The target was the antirestriction protein ArdA from Lactobacillales: MDNTIQVYVTNLSRFEYDGLIIAAWFTLPVSLDELREKLQLETDESYEIEDWEAPFRLTDDGDILTLNRLALLIEENCHYDLFPYLDELIDLDVFESHEDGLKRLNHFEHFEEKPTDPDILEDTFELSDGTYFTI

The starting design was a 92-residue minibinder: SIEARNRALKEKIKPILEEAKAVLESGKVAEKDEKYIKEVIEKIDKELEEADNLLELLKVLRRLRKLKKESPAFKDVGEKAEKLYDEAIAAQ

Structure prediction before any mutation:
Amino acid sequence: MDNTIQVYVTNLSRFEYDGLIIAAWFTLPVSLDELREKLQLETDESYEIEDWEAPFRLTDDGDILTLNRLALLIEENCHYDLFPYLDELIDLDVFESHEDGLKRLNHFEHFEEKPTDPDILEDTFELSDGTYFTI
Amino acid sequence: SIEARNRALKEKIKPILEEAKAVLESGKVAEKDEKYIKEVIEKIDKELEEADNLLELLKVLRRLRKLKKESPAFKDVGEKAEKLYDEAIAAQ
């Protein structure tokens, strides 16, 4: 399973001035220096993220620094099998964001059957696939 | 002209977007994904309307291609978008 964030980034300034498309895919995290070197960005030039690949749904509005932070959180998270539920848990307001979810996911448990312990059940959510997620 | 070429590309993208809207309404998309995919298609529609250069039009095509990763119902839409994307790059 590919648990990386990849971004397609263009040199926006070069396109605006010369009509040239200079673009590349980067696996995050990436330093801004590496990004500038690969895209041939001068100091006063700007870039734009044009596409994304990730193990969950991302908004288009992220910047490189924010996405780098998410990529580092993915590397630290040992519950990769729960990534498919991250978007649903955000929709249910269990997590405020992908960053919040990635920081907290390791403290949660996933059950195929409804827990019977009342203390566990109190903090349990039913997911759309009929399984259960406990805070 | 560059403007005429961009206008022609935009006109070729429009039917692909209309096909995506039809797929969403067809009932072939899983219920859990419908809200998200609808929001994506609405964003694509706005981006296509506002697009006025090749880079922005290519972004729209990448988004249409990417729909097949959200649901297999968009396989044909994604393939058409990819083909048009490759043609637009080659024509540059």
């Amino acid at each position: 399973m590919d648990n990386t964030i990849q971004v397609y980034v263009t040199n926006l300034s070069r396109f605006e001035y010369d009509g040239l498309i200079i673009a590349a895919w980067f696996t995050l995290p990436v330093s801004l220096d590496e990004l500038r070197e690969k895209l041939q960005l001068e100091t006063d030039e700007s870039y734009e993220i044009e596409d994304w690949e990730a193990p969950f749904r991302l908004t288009d509005d992220g910047d490189i620094l924010t996405l780098n932070r998410l990529a580092l959180l993915i590397e630290e998270n040992c519950h990769y099998d729960l990534f498919p539920y991250l978007d649903e848990l955000i929709d249910l307001d269990v997590f405020e964001s992908h960053e919040d979810g990635l920081k907290r996911l390791n403290h949660f448990e996933h059950f195929e059957e409804k827990p019977t312990d009342p203390d566990i059940l109190e903090d349990t959510f039913e997911l759309s696939d009929g399984t259960y997620f406990t805070i | 002209s560059i403007e005429a070429r961009n206008r022609a590309l935009k006109e070729k993208i429009k039917p692909i977007l209309e096909e995506a809207k039809a797929v969403l309404e067809s009932g072939k998309v899983a219920e859990k994904d419908e809200k998200y995919i609808k929001e994506v298609i609405e964003k694509i529609d706005k981006e296509l309307e506002e697009a006025d250069n090749l880079l922005e039009l290519l972004k729209v095509l990448r988004r249409l291609r990417k729909l097949k990763k959200e649901s297999p119902a968009f396989k044909d839409v994604g393939e058409k978008a990819e083909k048009l994307y490759d043609e637009a790059i080659a024509a540059q």

The site on ArdA centred on an acidic strand carrying Glu48, Glu50, Asp51 and Glu53, followed by a loop in which Arg57 lay close in sequence to Asp60 and Asp61. Helix 3 of the binder met the strand with lysines and arginines and rested its Leu55 against the target's Phe15. From helix 2, Asp33 and Tyr36 engaged the target's Arg57, while Lys43 paired with its Asp60. All structures described here, and all gains, losses and neutral results, were computed rather than measured.

The first step, E56R, increased predicted affinity. Glu56, in the binder's helix 3, had made no lasting contact with ArdA, whereas arginine formed a salt bridge with the target's Glu48. Replacing a negative charge with a positive one beside the acidic strand was the likely benefit. Elsewhere, binder Leu55 gained packing against Leu12 and Ile21, and binder Tyr36 against Leu58, although Arg62 lost its bridge to the target's Glu50. This variant became the incumbent, the best design so far and the basis for further changes.

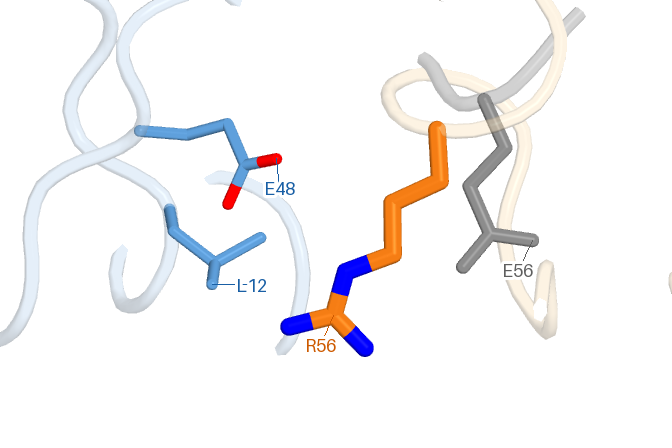
E56R is shown with the old side chain in gray, the new one in orange, and target residues Leu12 and Glu48 in blue. Only one of the repeated predictions is pictured each time, with dashes for its possible hydrogen bonds; the description keeps to bonds found in a majority of the models.

E70N, also in helix 3, was predicted to be tolerated, and the incumbent stood. The glutamate's salt bridge to the target's Arg57 became a hydrogen bond from asparagine, suggesting that a neutral polar partner sufficed here.

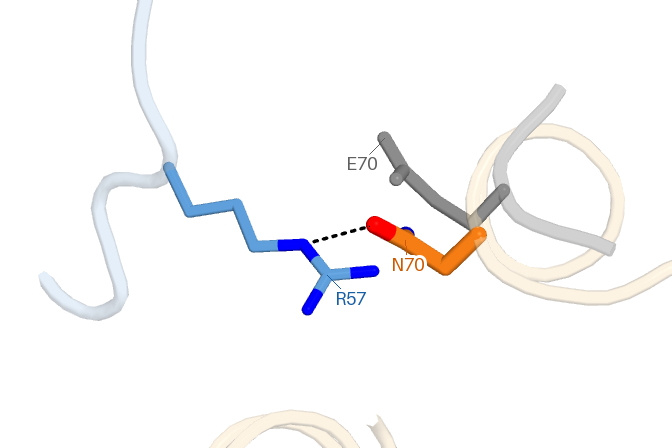
E70N is shown with target Arg57.

With K32E in helix 2, predicted affinity stayed about level, and the change was not kept. Lysine had only grazed the target's Arg57 and Ser128, and glutamate merely brushed Arg57, so there was apparently little to lose or gain.

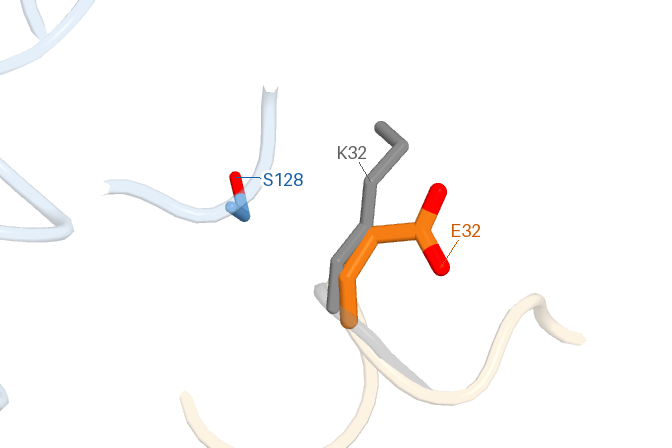
K32E is shown beside target Ser128.

The next step, N53D, decreased predicted affinity. This binder loop residue had lightly touched the target's Leu12, Phe15 and Glu16. Aspartate settled against Phe15 and new salt bridges appeared elsewhere, but binder Tyr36 lost its hold on Leu58, as did binder Leu55 on Leu12. Those losses, or the added negative charge near Glu16, may have outweighed the gains.

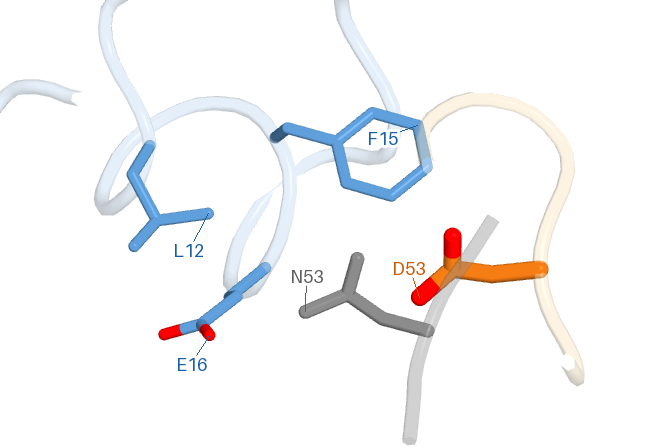
N53D is shown with target Leu12, Phe15 and Glu16.

E39K was predicted to be advantageous and was carried forward. Glu39 in helix 2 had made only glancing contact with the target's Thr59. Lysine formed salt bridges with Asp87 and Asp91, in a helical part of ArdA, and probably helped by bringing that acidic patch a complementary charge.

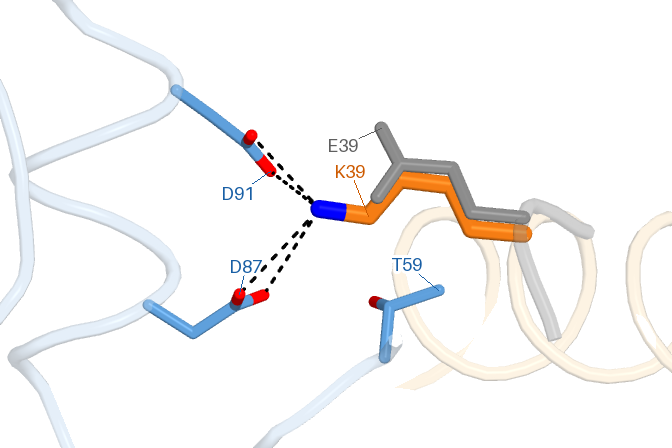
E39K is shown with target Thr59, Asp87 and Asp91.

The I2R+L57I variant was expected to be a stronger binder and became the incumbent. In helix 1, Ile2 had lacked a steady partner, while arginine skimmed the target's Phe15, Glu16, Asp18 and Gly19. Binder position 57, in helix 3, made no persistent contact with either side chain. Binder Lys32 also gained packing against Asp129. These modest differences did not clearly explain the gain, and neither change could be credited alone.

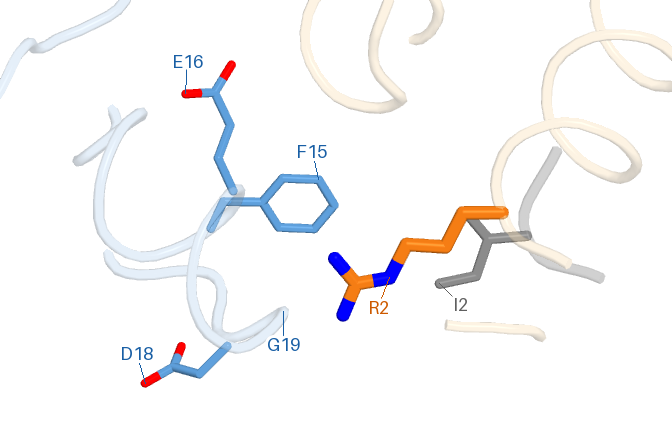
I2R is shown with target Phe15, Glu16, Asp18 and Gly19.

The reversion K39E lowered predicted affinity. The bridges to the target's Asp87 and Asp91 gave way to a faint contact with Thr59. Binder Lys35 formed its own bridge to Asp91 but apparently could not compensate, which supported the value of a positive charge at position 39.

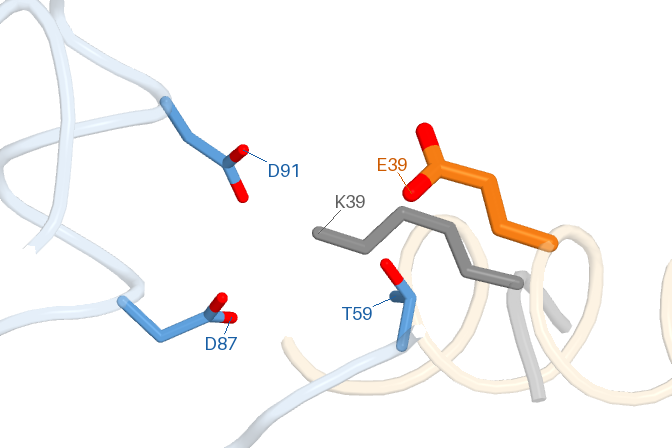
K39E is shown with target Thr59, Asp87 and Asp91.

D33R was predicted to be severely damaging. Asp33 in helix 2 had formed a salt bridge with the target's Arg57. The variant could not be placed reliably on ArdA, so its contacts were unknown, but setting one arginine against another would plausibly turn attraction into repulsion.

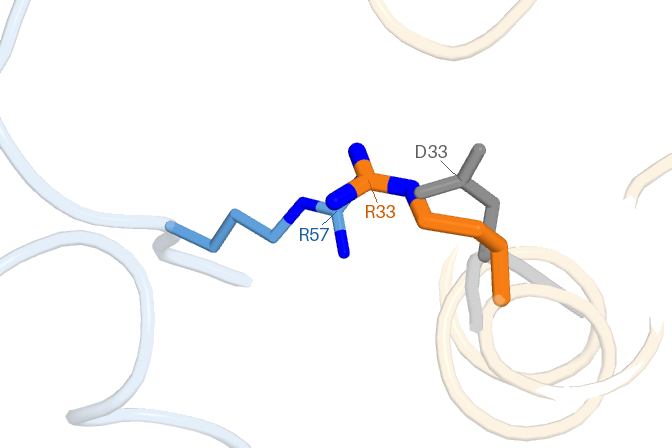
D33R is laid onto the incumbent's pose beside target Arg57.

Predicted affinity fell sharply with K43E+I57L. Glutamate at binder position 43 still lay against the target's Thr59 but lost the lysine's bridge to Asp60. The bridge from binder Lys39 to Asp87 also disappeared, along with the hydrogen bond from binder Arg63 to the Thr59 backbone. Binder position 57 again had no steady contact. Repulsion from the acidic loop was a reasonable explanation, although the two changes were not separated.

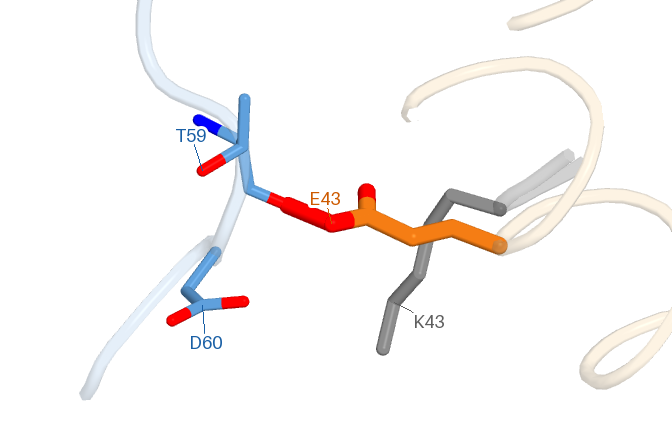
K43E is shown with target Thr59 and Asp60.

Y36R was expected to give a much weaker binder. Tyr36 in helix 2 had packed against the target's Arg57 and Leu58 and hydrogen-bonded to the Leu58 backbone. No dependable bound arrangement emerged for the variant. Arginine presumably sacrificed the fit of the aromatic ring while bringing a like charge close to Arg57.

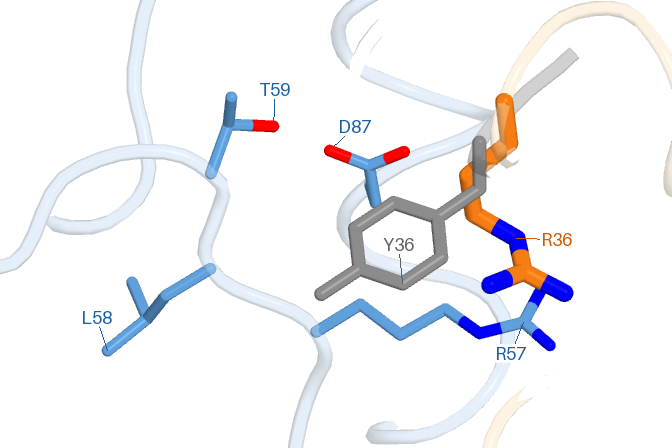
Y36R is laid onto the incumbent's pose with target Arg57, Leu58, Thr59 and Asp87.

K35H left predicted affinity essentially unchanged, and the incumbent kept its lysine. Histidine preserved this helix 2 position's packing against the target's Asp91 and added a hydrogen bond to it. That bond brought no evident benefit, perhaps because water competes well for such polar groups.

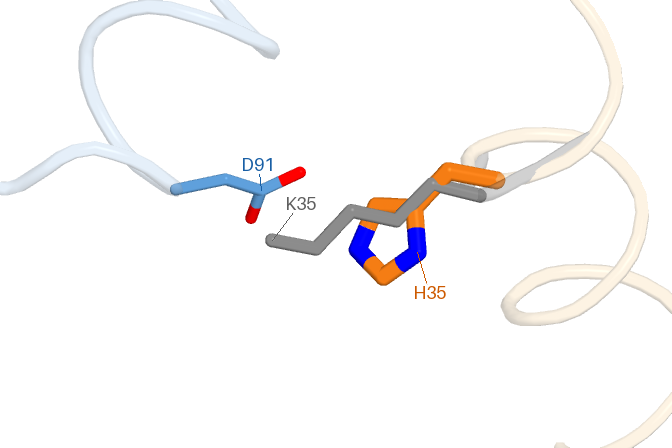
K35H is shown with target Asp91.

The pair D33E+K66E was predicted to be highly damaging. In the incumbent, Asp33 had paired with the target's Arg57, while Lys66 in helix 3 had bridged to its Asp51 and hydrogen-bonded to the backbone of its Trp52. The variant had no trustworthy modelled pose. The longer acid at position 33, the reversed charge facing Asp51, or both could have been responsible.

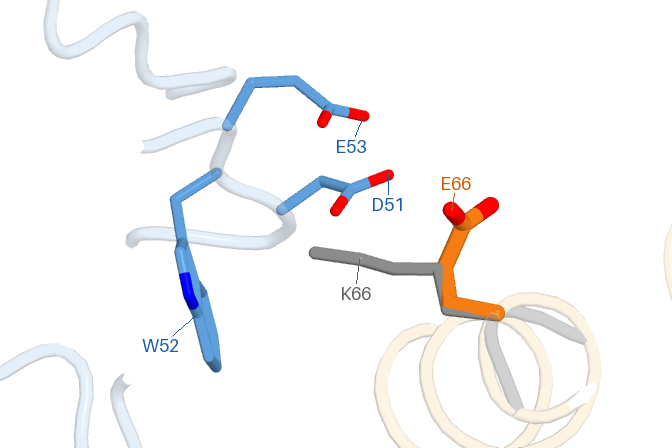
K66E is laid onto the incumbent's pose with target Asp51, Trp52 and Glu53.

Predicted affinity decreased with K39S. Serine hydrogen-bonded to the target's Thr59 but gave up the bridges to Asp87 and Asp91, and binder Lys35 again paired with Asp91. Since a neutral residue also fell short, the advantage of Lys39 seemed to go beyond simply removing the original glutamate.

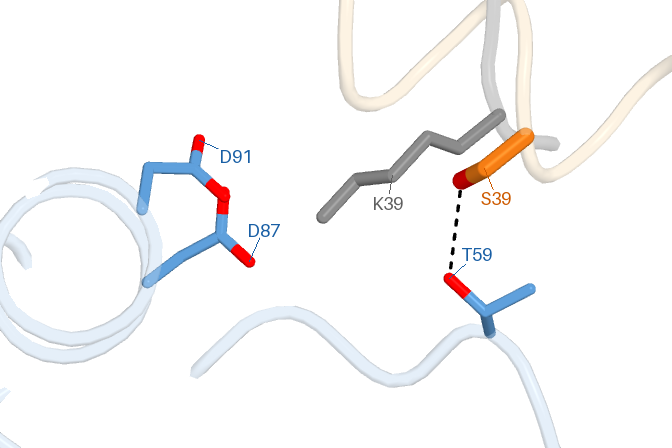
K39S is shown with target Thr59, Asp87 and Asp91.

The L55P variant was expected to be a weaker binder. Proline packed against the target's Leu12 and Phe15 as leucine had, and binder Arg2 gained a hydrogen bond to the Glu16 backbone, so the contacts did not account for the decline. Proline may have strained the start of helix 3 or filled the hydrophobic patch less well.

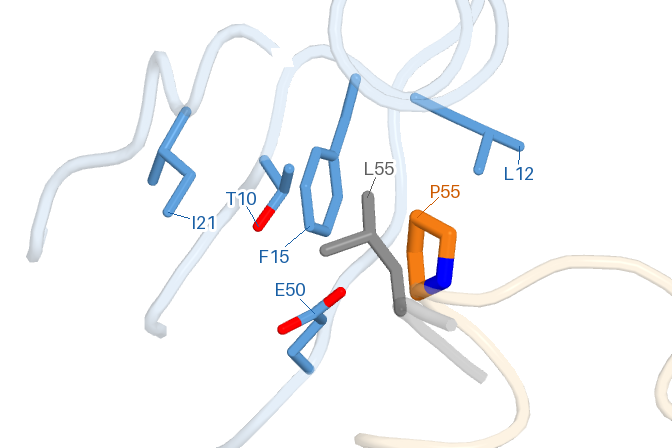
L55P is shown with target Thr10, Leu12, Phe15, Ile21 and Glu50.

D33E+K59R brought a large decrease in predicted affinity. Glu33 scarcely reached the target's Arg57, and the salt bridge was lost. In helix 3, Lys59 had bridged to the target's Asp61, packed against Glu50 and hydrogen-bonded to the Ile49 backbone; arginine instead paired with Glu48 and Glu50. Binder Asn53 and Arg62 gained contacts, but Lys32 and Lys35 in helix 2 lost their packing. Both steps containing D33E fared badly, hinting that side-chain length mattered there, though that change was never tested alone.

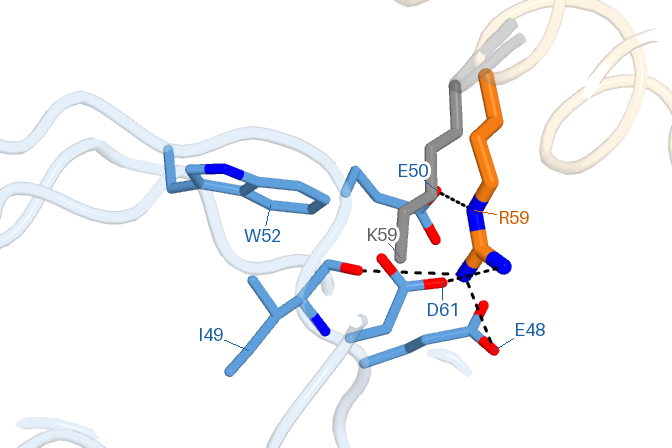
K59R is shown with target Glu48, Ile49, Glu50, Trp52 and Asp61.

K66Q was predicted to be strongly damaging. Glutamine could hydrogen-bond to the target's Asp51, but lacked the lysine's salt bridge and its bond to the Trp52 backbone. Binder Gln92 also lost a hydrogen bond to the Gly19 backbone. Polarity alone appeared to be a poor substitute for a positive charge at this point on the acidic strand.

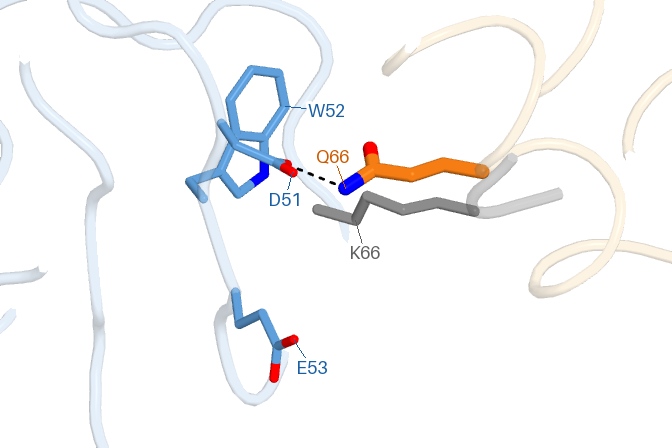
K66Q is shown with target Asp51, Trp52 and Glu53.

With Y36K, predicted affinity dropped steeply. The change removed the ring that had lain against the target's Arg57 and Leu58, together with the hydroxyl available to the Leu58 backbone, and no reliable complex was obtained. As with arginine, the loss of tyrosine could not be distinguished from the cost of a positive charge near Arg57.

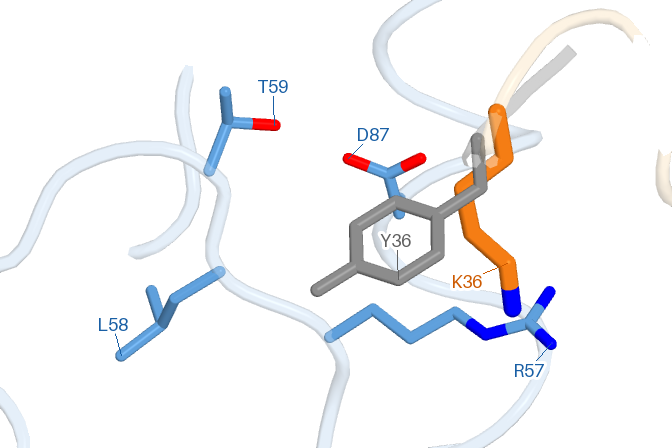
Y36K is laid onto the incumbent's pose with target Arg57, Leu58, Thr59 and Asp87.

The best design overall carried I2R+E39K+E56R+L57I. It was expected to be a far stronger binder than the starting design, and its interface was modelled with confidence.

Its sequence was: SREARNRALKEKIKPILEEAKAVLESGKVAEKDEKYIKKVIEKIDKELEEADNLLRILKVLRRLRKLKKESPAFKDVGEKAEKLYDEAIAAQ

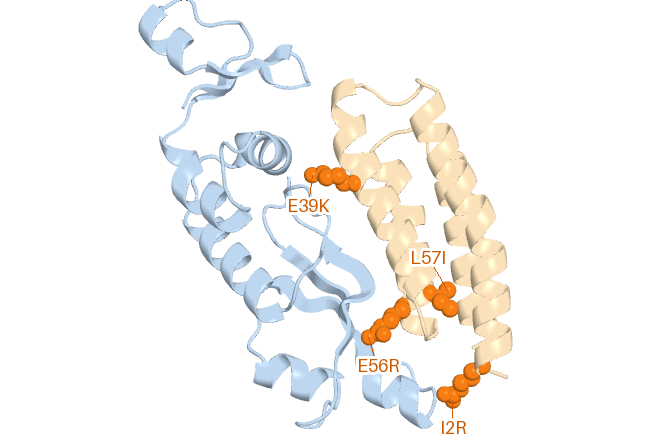
The final complex is shown with the target in pale blue, the binder in pale orange, and side chains that differ from the start as orange spheres.

Taken together, the predictions favored a binder that presented positive charges to ArdA's acidic surface from helices 2 and 3. The clearest cases were binder Lys39 against Asp87 and Asp91, binder Arg56 against Glu48, and binder Lys66 against Asp51. Binder Lys43 against Asp60 probably belonged with them, although it was changed only as part of a pair. The target's Arg57 called for different chemistry: an acid at binder position 33, most safely aspartate, and tyrosine at 36 to pack against the loop and bond to its backbone. At the target's hydrophobic Leu12 and Phe15, leucine was preferred at binder position 55.

Binder positions 32, 35 and 70 tolerated the one substitution tried at each. The predictions argued against basic residues at 33 or 36, loss of the positive charge at 39 or 66, aspartate at 53 and proline at 55. They favored added positive charge where it met an acid of the target, with the acidic and aromatic partners of the target's Arg57 at binder positions 33 and 36 left in place.